Minibinder variants against a flavin-nucleotide-binding protein from Intrasporangiaceae

Target sequence: MTTSPPPTDQLPESECWNLLRQGVIGRLAVVADDGPDIFPINYVVDHGSIVFRTAAGRKLSSSTGHPVAFEVDGYDDGDATAWSVVVRGHAHEIRDTDEVIEALALPLFPWHAGPKPRFMRIAAAAVTGRRLHVTGGFTRA

Starting binder sequence: SKEKRLRILRAIYKAVDKDPEDFDENREDYLRAYEEENGEELDDDDLDLIDQAVIVWKVSVRWERAQ

Predicted complex (target, then binder):
């Protein structure tokens, strides 16, 4: 039996959610019949879940839950750190009338690039995050 | 406000669920009735929300009931 100390670059779950609340775009990874796929999505954090709009892909149109991963990352110039957060869980389409009403009231971006009238929710089963100090590689000035 | 948006959405979904074709044909009358009943004006952002909500109802809520 092996145990490892927590890595010093791991983020507490509360900090992961704080970082997720600050973002606007992330990457959704799905497992489809033809293999893995990744989509960029605009999202909002809602009570420990991720809510987003979608047009209506067959990959996300099922009434049953789909295993997914959702990732957001960034770079903080102030202390030269890069970070990432991954949410793992299942995505379900929101179809219940009361849930749709609540989703419509969320502060998702106004839609401008064609209709995305469906709402999806990822119920988070696991949230992990890392922060790494970046040496020498990302200085812009 | 969020509270206003929820009031609007609940009222709209009640009306659309009862008779969606009548709502589509008589949208202005339904909106005027809402304003009179609730003593609230619907601004442009509210109207955009209502239009989005009707579309979402058609693709998500109505679909669920057809299954």
């Amino acid at each position: 039996m092996t145990t490892s100390p927590p890595p010093t670059d791991q983020l507490p779950e509360s900090e992961c959610w704080n970082l997720l609340r600050q973002g606007v775009i992330g990457r959704l990874a799905v497992v489809a019949d033809d293999g893995p796929d990744i989509f960029p999505i605009n999202y909002v954090v809602d009570h420990g879940s991720i809510v987003f709009r979608t047009a209506a892909g067959r990959k996300l149109s099922s009434s049953t839950g789909h295993p997914v991963a959702f990732e957001v990352d960034g770079y903080d110039d102030g202390d030269a750190t890069a970070w990432s957060v991954v949410v793992r869980g299942h995505a379900h389409e929101i179809r219940d009338t009361d849930e749709v009403i609540e989703a419509l009231a969320l502060p998702l971006f106004p839609w401008h690039a064609g209709p995305k009238p469906r709402f999806m929710r990822i119920a988070a089963a696991a949230v992990t995050g890392r922060r790494l100090h970046v040496t020498g590689g990302f200085t812009r000035a | 406000s969020k509270e206003k948006r929820l009031r609007i959405l609940r009222a709209i979904y009640k009306a659309v669920d009862k008779d969606p074709e009548d709502f589509d044909e008589n949208r202005e009358d339904y909106l005027r009735a809402y304003e009179e009943e609730n003593g609230e004006e619907l601004d442009d952002d509210d109207l955009d929300l209502i239009d989005q909500a009707v579309i979402v109802w058609k693709v998500s809520v109505r679909w669920e009931r057809a299954q």

Every structure and every effect on binding described here is a computer prediction, not a measurement.

Step 1. What happens with I55K, which puts lysine in place of isoleucine in helix 3 of the binder?

Result: Computed binding goes down sharply. Binder I55 rests against the ring of target P117, whereas the lysine variant cannot be placed reliably on the target. A proline ring offers a nonpolar surface, which probably suits a branched hydrocarbon better than a flexible, charged side chain. The starting design remains the best design so far.

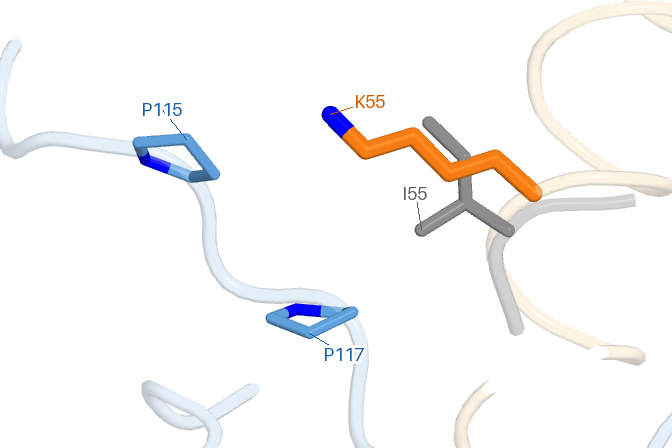
I55K beside target P115 and P117, with the old side chain in gray, the new one in orange and target residues in blue. In every panel, a dashed line is a polar contact in that particular model; the text follows the consensus of the predictions, so the two can differ.

Step 2. How does the binder respond to L6P, leucine to proline in helix 1?

Result: The variant is predicted to bind far more weakly and is dropped. Binder L6 lies against E102 and A105 on a target helix, and with proline no dependable binding arrangement emerges. Proline has less reach than leucine and lacks the backbone NH used in helical hydrogen bonds, so it may both remove the contact and distort helix 1.

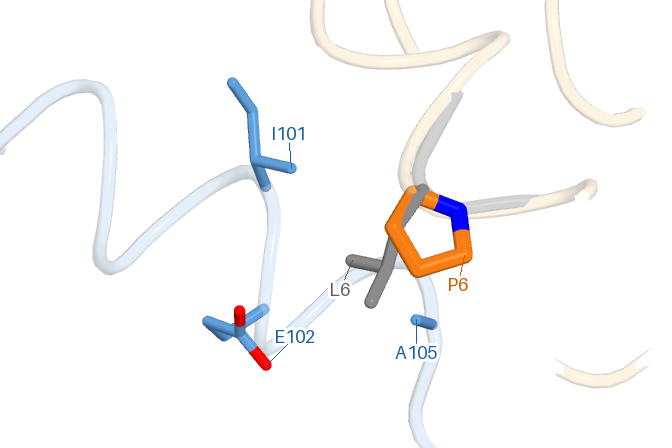
L6P, laid onto the earlier design's pose, with target I101, E102 and A105.

Step 3. What does L9Y, leucine to tyrosine a turn further along helix 1, do?

Result: It is strongly disfavored by the calculation, so leucine stays. Binder L9 meets a nonpolar patch made of target I101, L104 and A105, while the tyrosine variant has no well-defined position on the target. A rigid ring with a polar hydroxyl is plausibly a poor match for the space leucine fills.

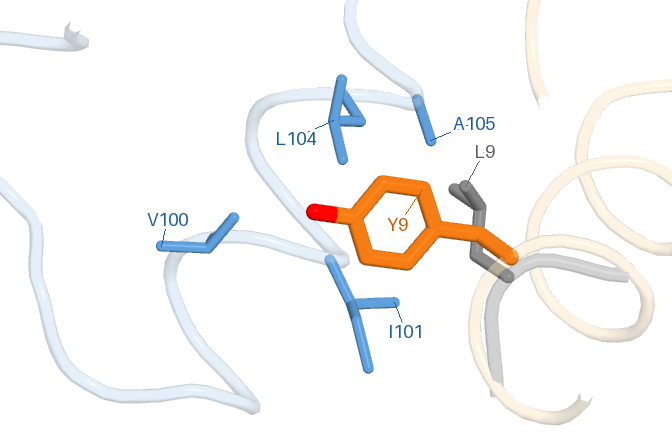
L9Y, superimposed on the earlier design's pose, with target V100, I101, L104 and A105.

Step 4. What is the effect of V59R, valine to arginine in helix 3?

Result: Predicted affinity is lower, and the mutation is set aside. Binder V59 touches target P117, as I55 does from one turn away. With arginine the modelled complex is too uncertain to read contacts from. The likely lesson echoes step 1: a long, charged side chain is a poor substitute for a compact nonpolar one beside this proline.

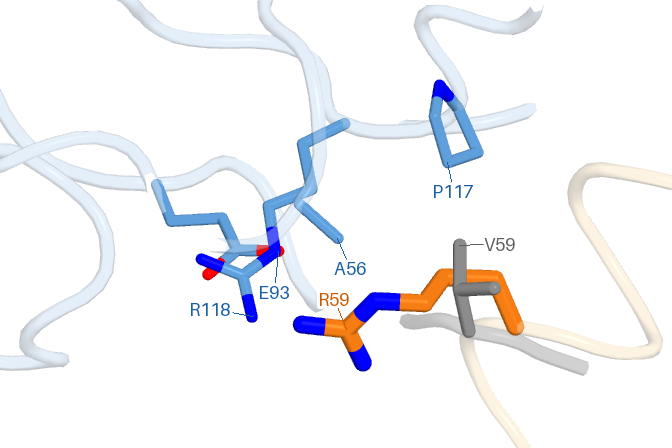
V59R with target A56, E93, P117 and R118.

Step 5. How does V56L, valine to leucine in helix 3, fare?

Result: It is expected to hurt a great deal and is not kept. Binder V56 sits against target P117 and F119, but the leucine variant finds no convincing placement. Both side chains are hydrophobic, so the difficulty probably lies in shape, since leucine is longer and branches further from the backbone.

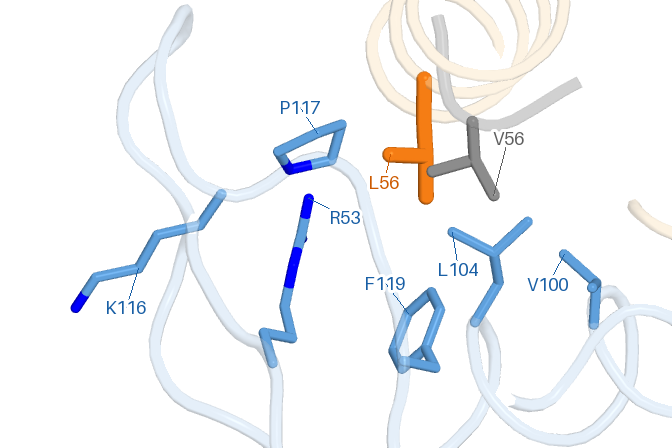
V56L among target R53, V100, L104, K116, P117 and F119.

Step 6. What follows from L6Y, leucine to tyrosine in helix 1?

Result: Predicted affinity is much lower, leaving the starting design as the best design so far. Leucine's contacts with target E102 and A105 give way to an uncertain complex. Tyrosine can form normal helical hydrogen bonds, unlike proline, which suggests that the fit of the side chain itself matters at binder position 6.

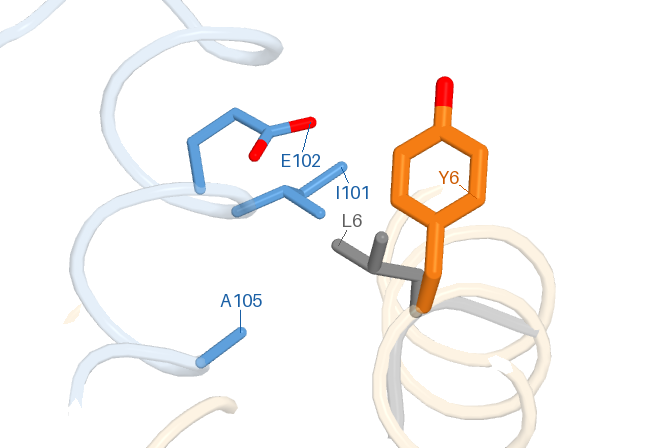
L6Y, laid onto the earlier design's pose, beside target I101, E102 and A105.

Step 7. What happens with K2R, lysine to arginine near the start of helix 1?

Result: The variant is predicted to bind more tightly. Binder K2 only grazes target E102 and A105, whereas R2 forms a salt bridge with E102. The charge is unchanged, so arginine's longer reach and broad guanidinium group probably make the pairing easier. Elsewhere, binder I55 gains a contact with target W111. K2R is carried forward in the best design so far.

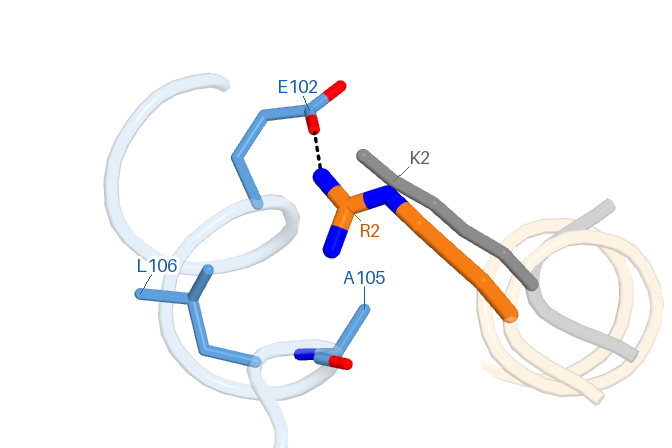
K2R with target E102, A105 and L106.

Step 8. How does the binder respond to R10A, arginine to alanine in helix 1?

Result: Computed binding goes down steeply, so arginine is retained. Binder R10 lies along target I101 and makes its own salt bridge with E102. The alanine variant cannot be positioned with any certainty. A methyl group has neither the length nor the charge for this double role, and binder R2 apparently cannot make up the loss.

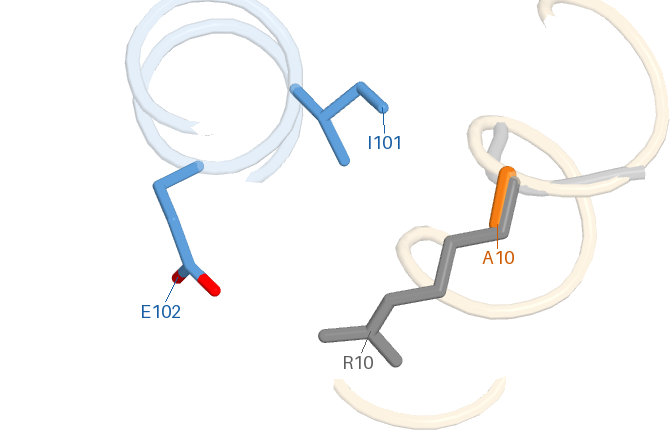
R10A, superimposed on the earlier design's pose, with target I101 and E102.

Step 9. What does L9M, leucine to methionine in helix 1, do?

Result: It is expected to hurt badly and is discarded. Leucine covers target I101, L104 and A105, while methionine yields no trustworthy complex. Methionine is nonpolar and similar in size, but unbranched and more flexible. Taken with L9Y, this suggests that the patch calls for leucine's particular shape as well as its hydrophobicity.

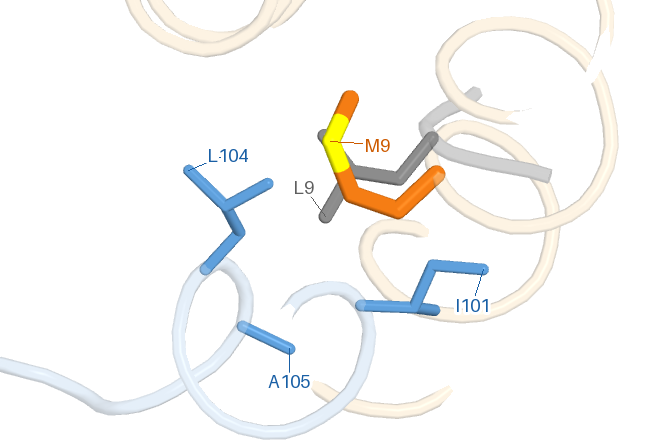
L9M beside target I101, L104 and A105.

Step 10. What is the effect of V56N, valine to asparagine in helix 3?

Result: The variant is predicted to bind much more weakly, and valine stays. Binder V56 contacts target P117 and F119, but with asparagine the binder's placement is unresolved. Burying an amide against these nonpolar rings would probably cost it hydrogen bonds to water while offering little in return.

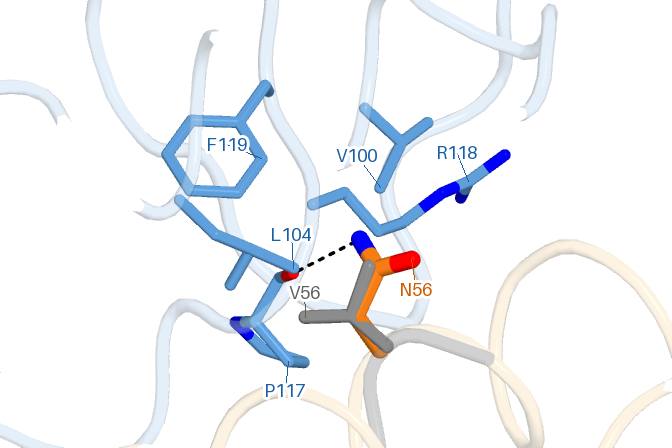
V56N with target V100, L104, P117, R118 and F119.

Step 11. How does W57F, tryptophan to phenylalanine in helix 3, fare?

Result: Predicted affinity is higher. Binder W57 has no consistent contact with the target, whereas F57 settles against target I101 and L104. The smaller, wholly nonpolar ring seems to fit this hydrophobic face better.

The surrounding interface also shifts. Binder Q52 picks up target P110, binder A53 meets target L104, and binder Y13 trades target V100 for T97. Binder V61 also leaves V100, and binder S60 loses its hydrogen bond to target E93. The gain may therefore reflect this rearrangement as well as the ring's own contacts. W57F joins K2R in the best design so far.

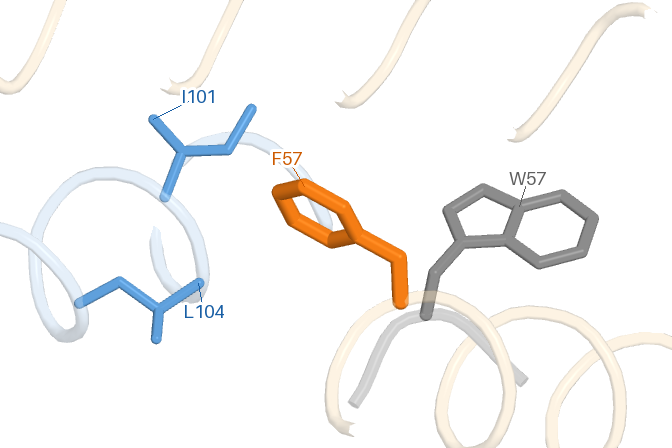
W57F beside target I101 and L104.

Step 12. What follows from V56I, valine to isoleucine in helix 3?

Result: It is heavily disfavored by the calculation and is not adopted. Binder V56 now touches target L104 and P117, and isoleucine keeps both while adding F119. However, binder Q52, A53 and I55 lose their respective contacts with target P110, L104 and W111. The extra carbon may prop this stretch of helix away from the target, a reading that also fits V56L.

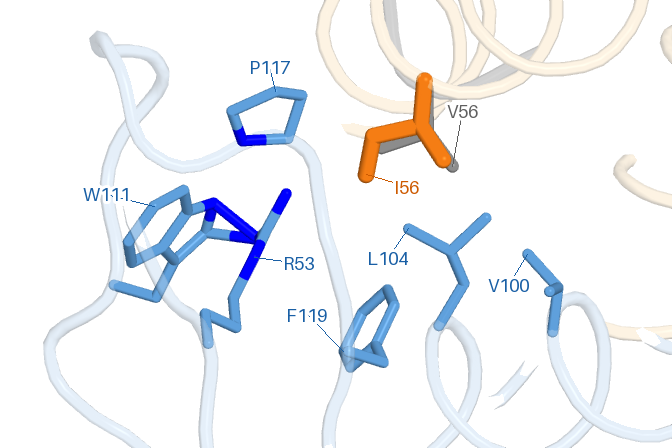
V56I among target R53, V100, L104, W111, P117 and F119.

Step 13. What happens with S60L, serine to leucine in helix 3?

Result: Computed binding is about the same, so serine stays. Binder S60 only brushes target V100, while leucine makes fuller contact with both T97 and V100. The contacts do not explain why this added packing brings no clear benefit.

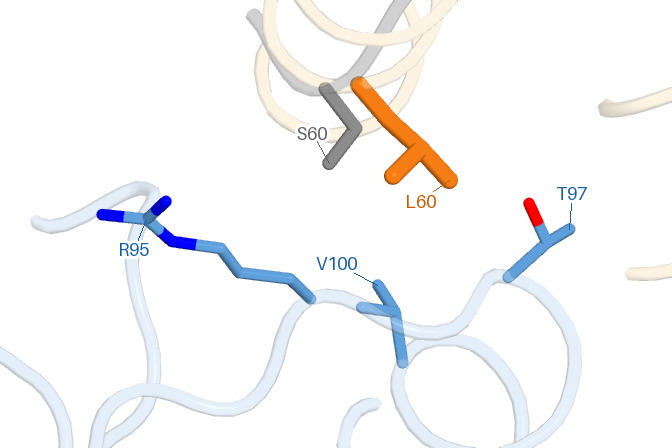
S60L with target R95, T97 and V100.

Step 14. What does V59I, valine to isoleucine in helix 3, do?

Result: Predicted affinity is essentially unchanged, and the mutation is not carried forward. Either side chain leans on target P117. Binder position 59 appears to have room for an extra carbon that position 56 lacks, and isoleucine preserves the branched, nonpolar character that V59R removes.

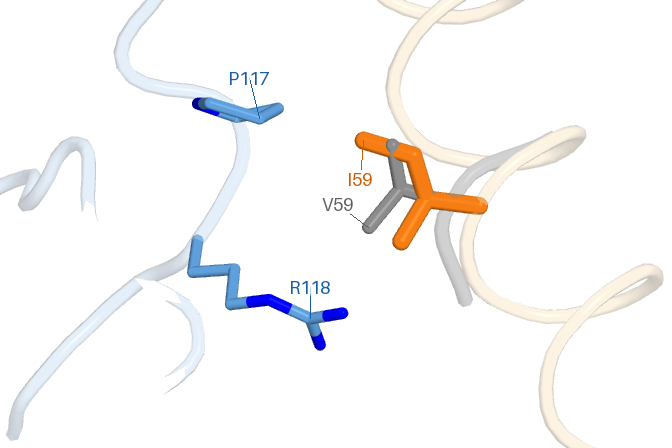
V59I beside target P117 and R118.

Step 15. How does the binder respond to L6K, leucine to lysine in helix 1?

Result: Computed binding goes down, so leucine remains. In the best design so far, L6 touches target I101, E102 and A105. Lysine stays against E102 and forms a salt bridge with it, but gives up I101 and A105, and binder Y13 loses I101 too. Another charge pair with a glutamate already served by binder R2 and R10 probably cannot repay the lost nonpolar contact.

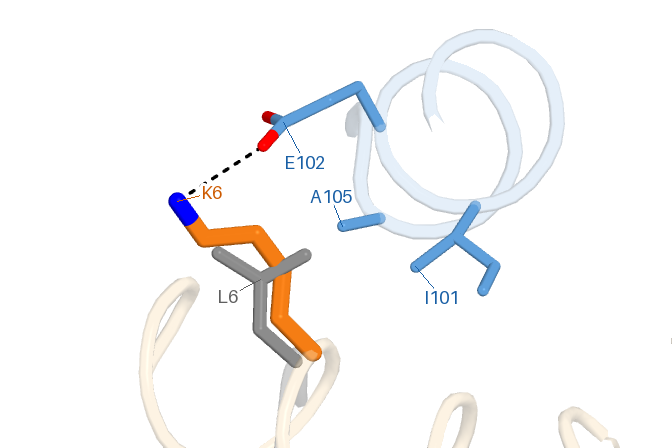
L6K with target I101, E102 and A105.

Step 16. What is the effect of W63D, tryptophan to aspartate late in helix 3?

Result: It is favored by the calculation. Binder W63 lies against target R95, whereas D63 forms a salt bridge with target R118, and binder V59 gains a contact with that same arginine. The aspartate also comes close to the negative charge of target E93, but the new interactions appear to outweigh any repulsion. The best design so far becomes K2R+W57F+W63D.

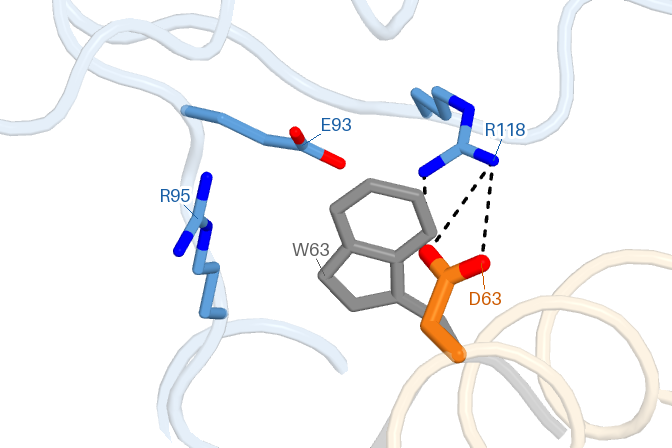
W63D with target E93, R95 and R118.

Step 17. How does R5I, arginine to isoleucine in helix 1, fare?

Result: It is expected to make little difference, and arginine is kept. Binder R5 donates a hydrogen bond to the backbone of target A105, while isoleucine makes a nonpolar contact with the same residue. One interaction may roughly compensate for the other.

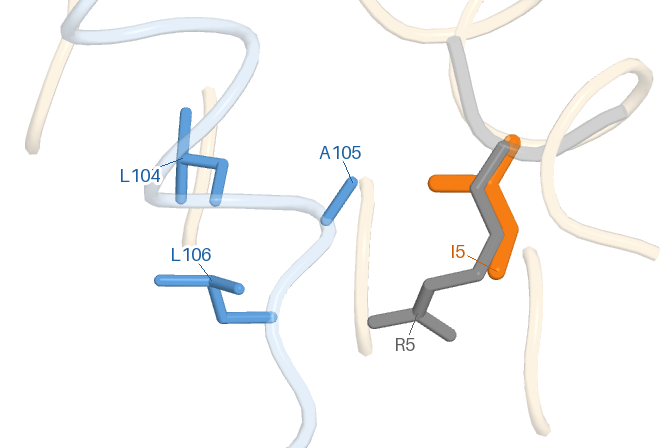
R5I beside target L104, A105 and L106.

The best design overall is K2R+W57F+W63D. It is predicted to bind far more tightly than the starting design, and its interface is modelled with confidence.

Final binder sequence: SREKRLRILRAIYKAVDKDPEDFDENREDYLRAYEEENGEELDDDDLDLIDQAVIVFKVSVRDERAQ

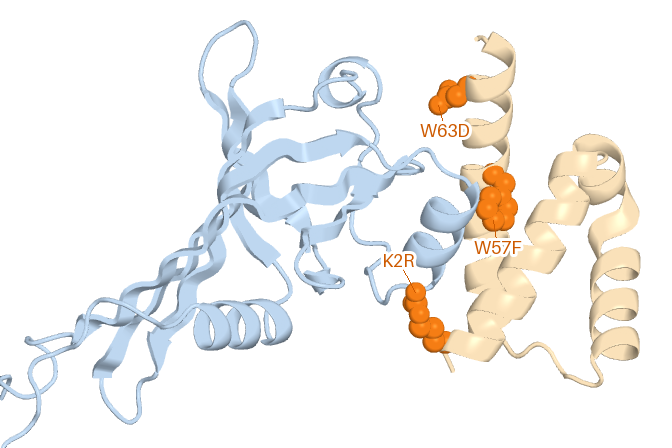
The whole final complex, with the target in pale blue, the binder in pale orange and the side chains that differ from the start as orange spheres.

What does this target want from a binder?

The predictions favor closely fitted nonpolar side chains over target I101, L104 and A105, supplied by leucines at binder positions 6 and 9 and phenylalanine at 57. Binder V56 links this patch to target P117 and F119, and valine is strongly preferred to every alternative tried there. Near P117, branched nonpolar residues are favored, with isoleucine at binder position 55 and either valine or isoleucine at 59. Binder Y13, Q52 and A53 also make contacts, including a hydrogen bond from Q52 to target R53, but no mutation tests them.

Around this core, the predictions favor complementary charges: arginines at binder positions 2 and 10 for target E102, and aspartate at 63 for target R118. Binder positions 5 and 60 look more tolerant, each accepting the one nonpolar replacement tried.

The changes to avoid in the binder, according to the calculations, are long, positively charged side chains at 6, 55 or 59, proline or tyrosine at 6, asparagine at 56, and trimming R10 to alanine. Even conservative swaps at 9 and 56 carry a large predicted cost, so at those positions shape appears to matter along with hydrophobicity.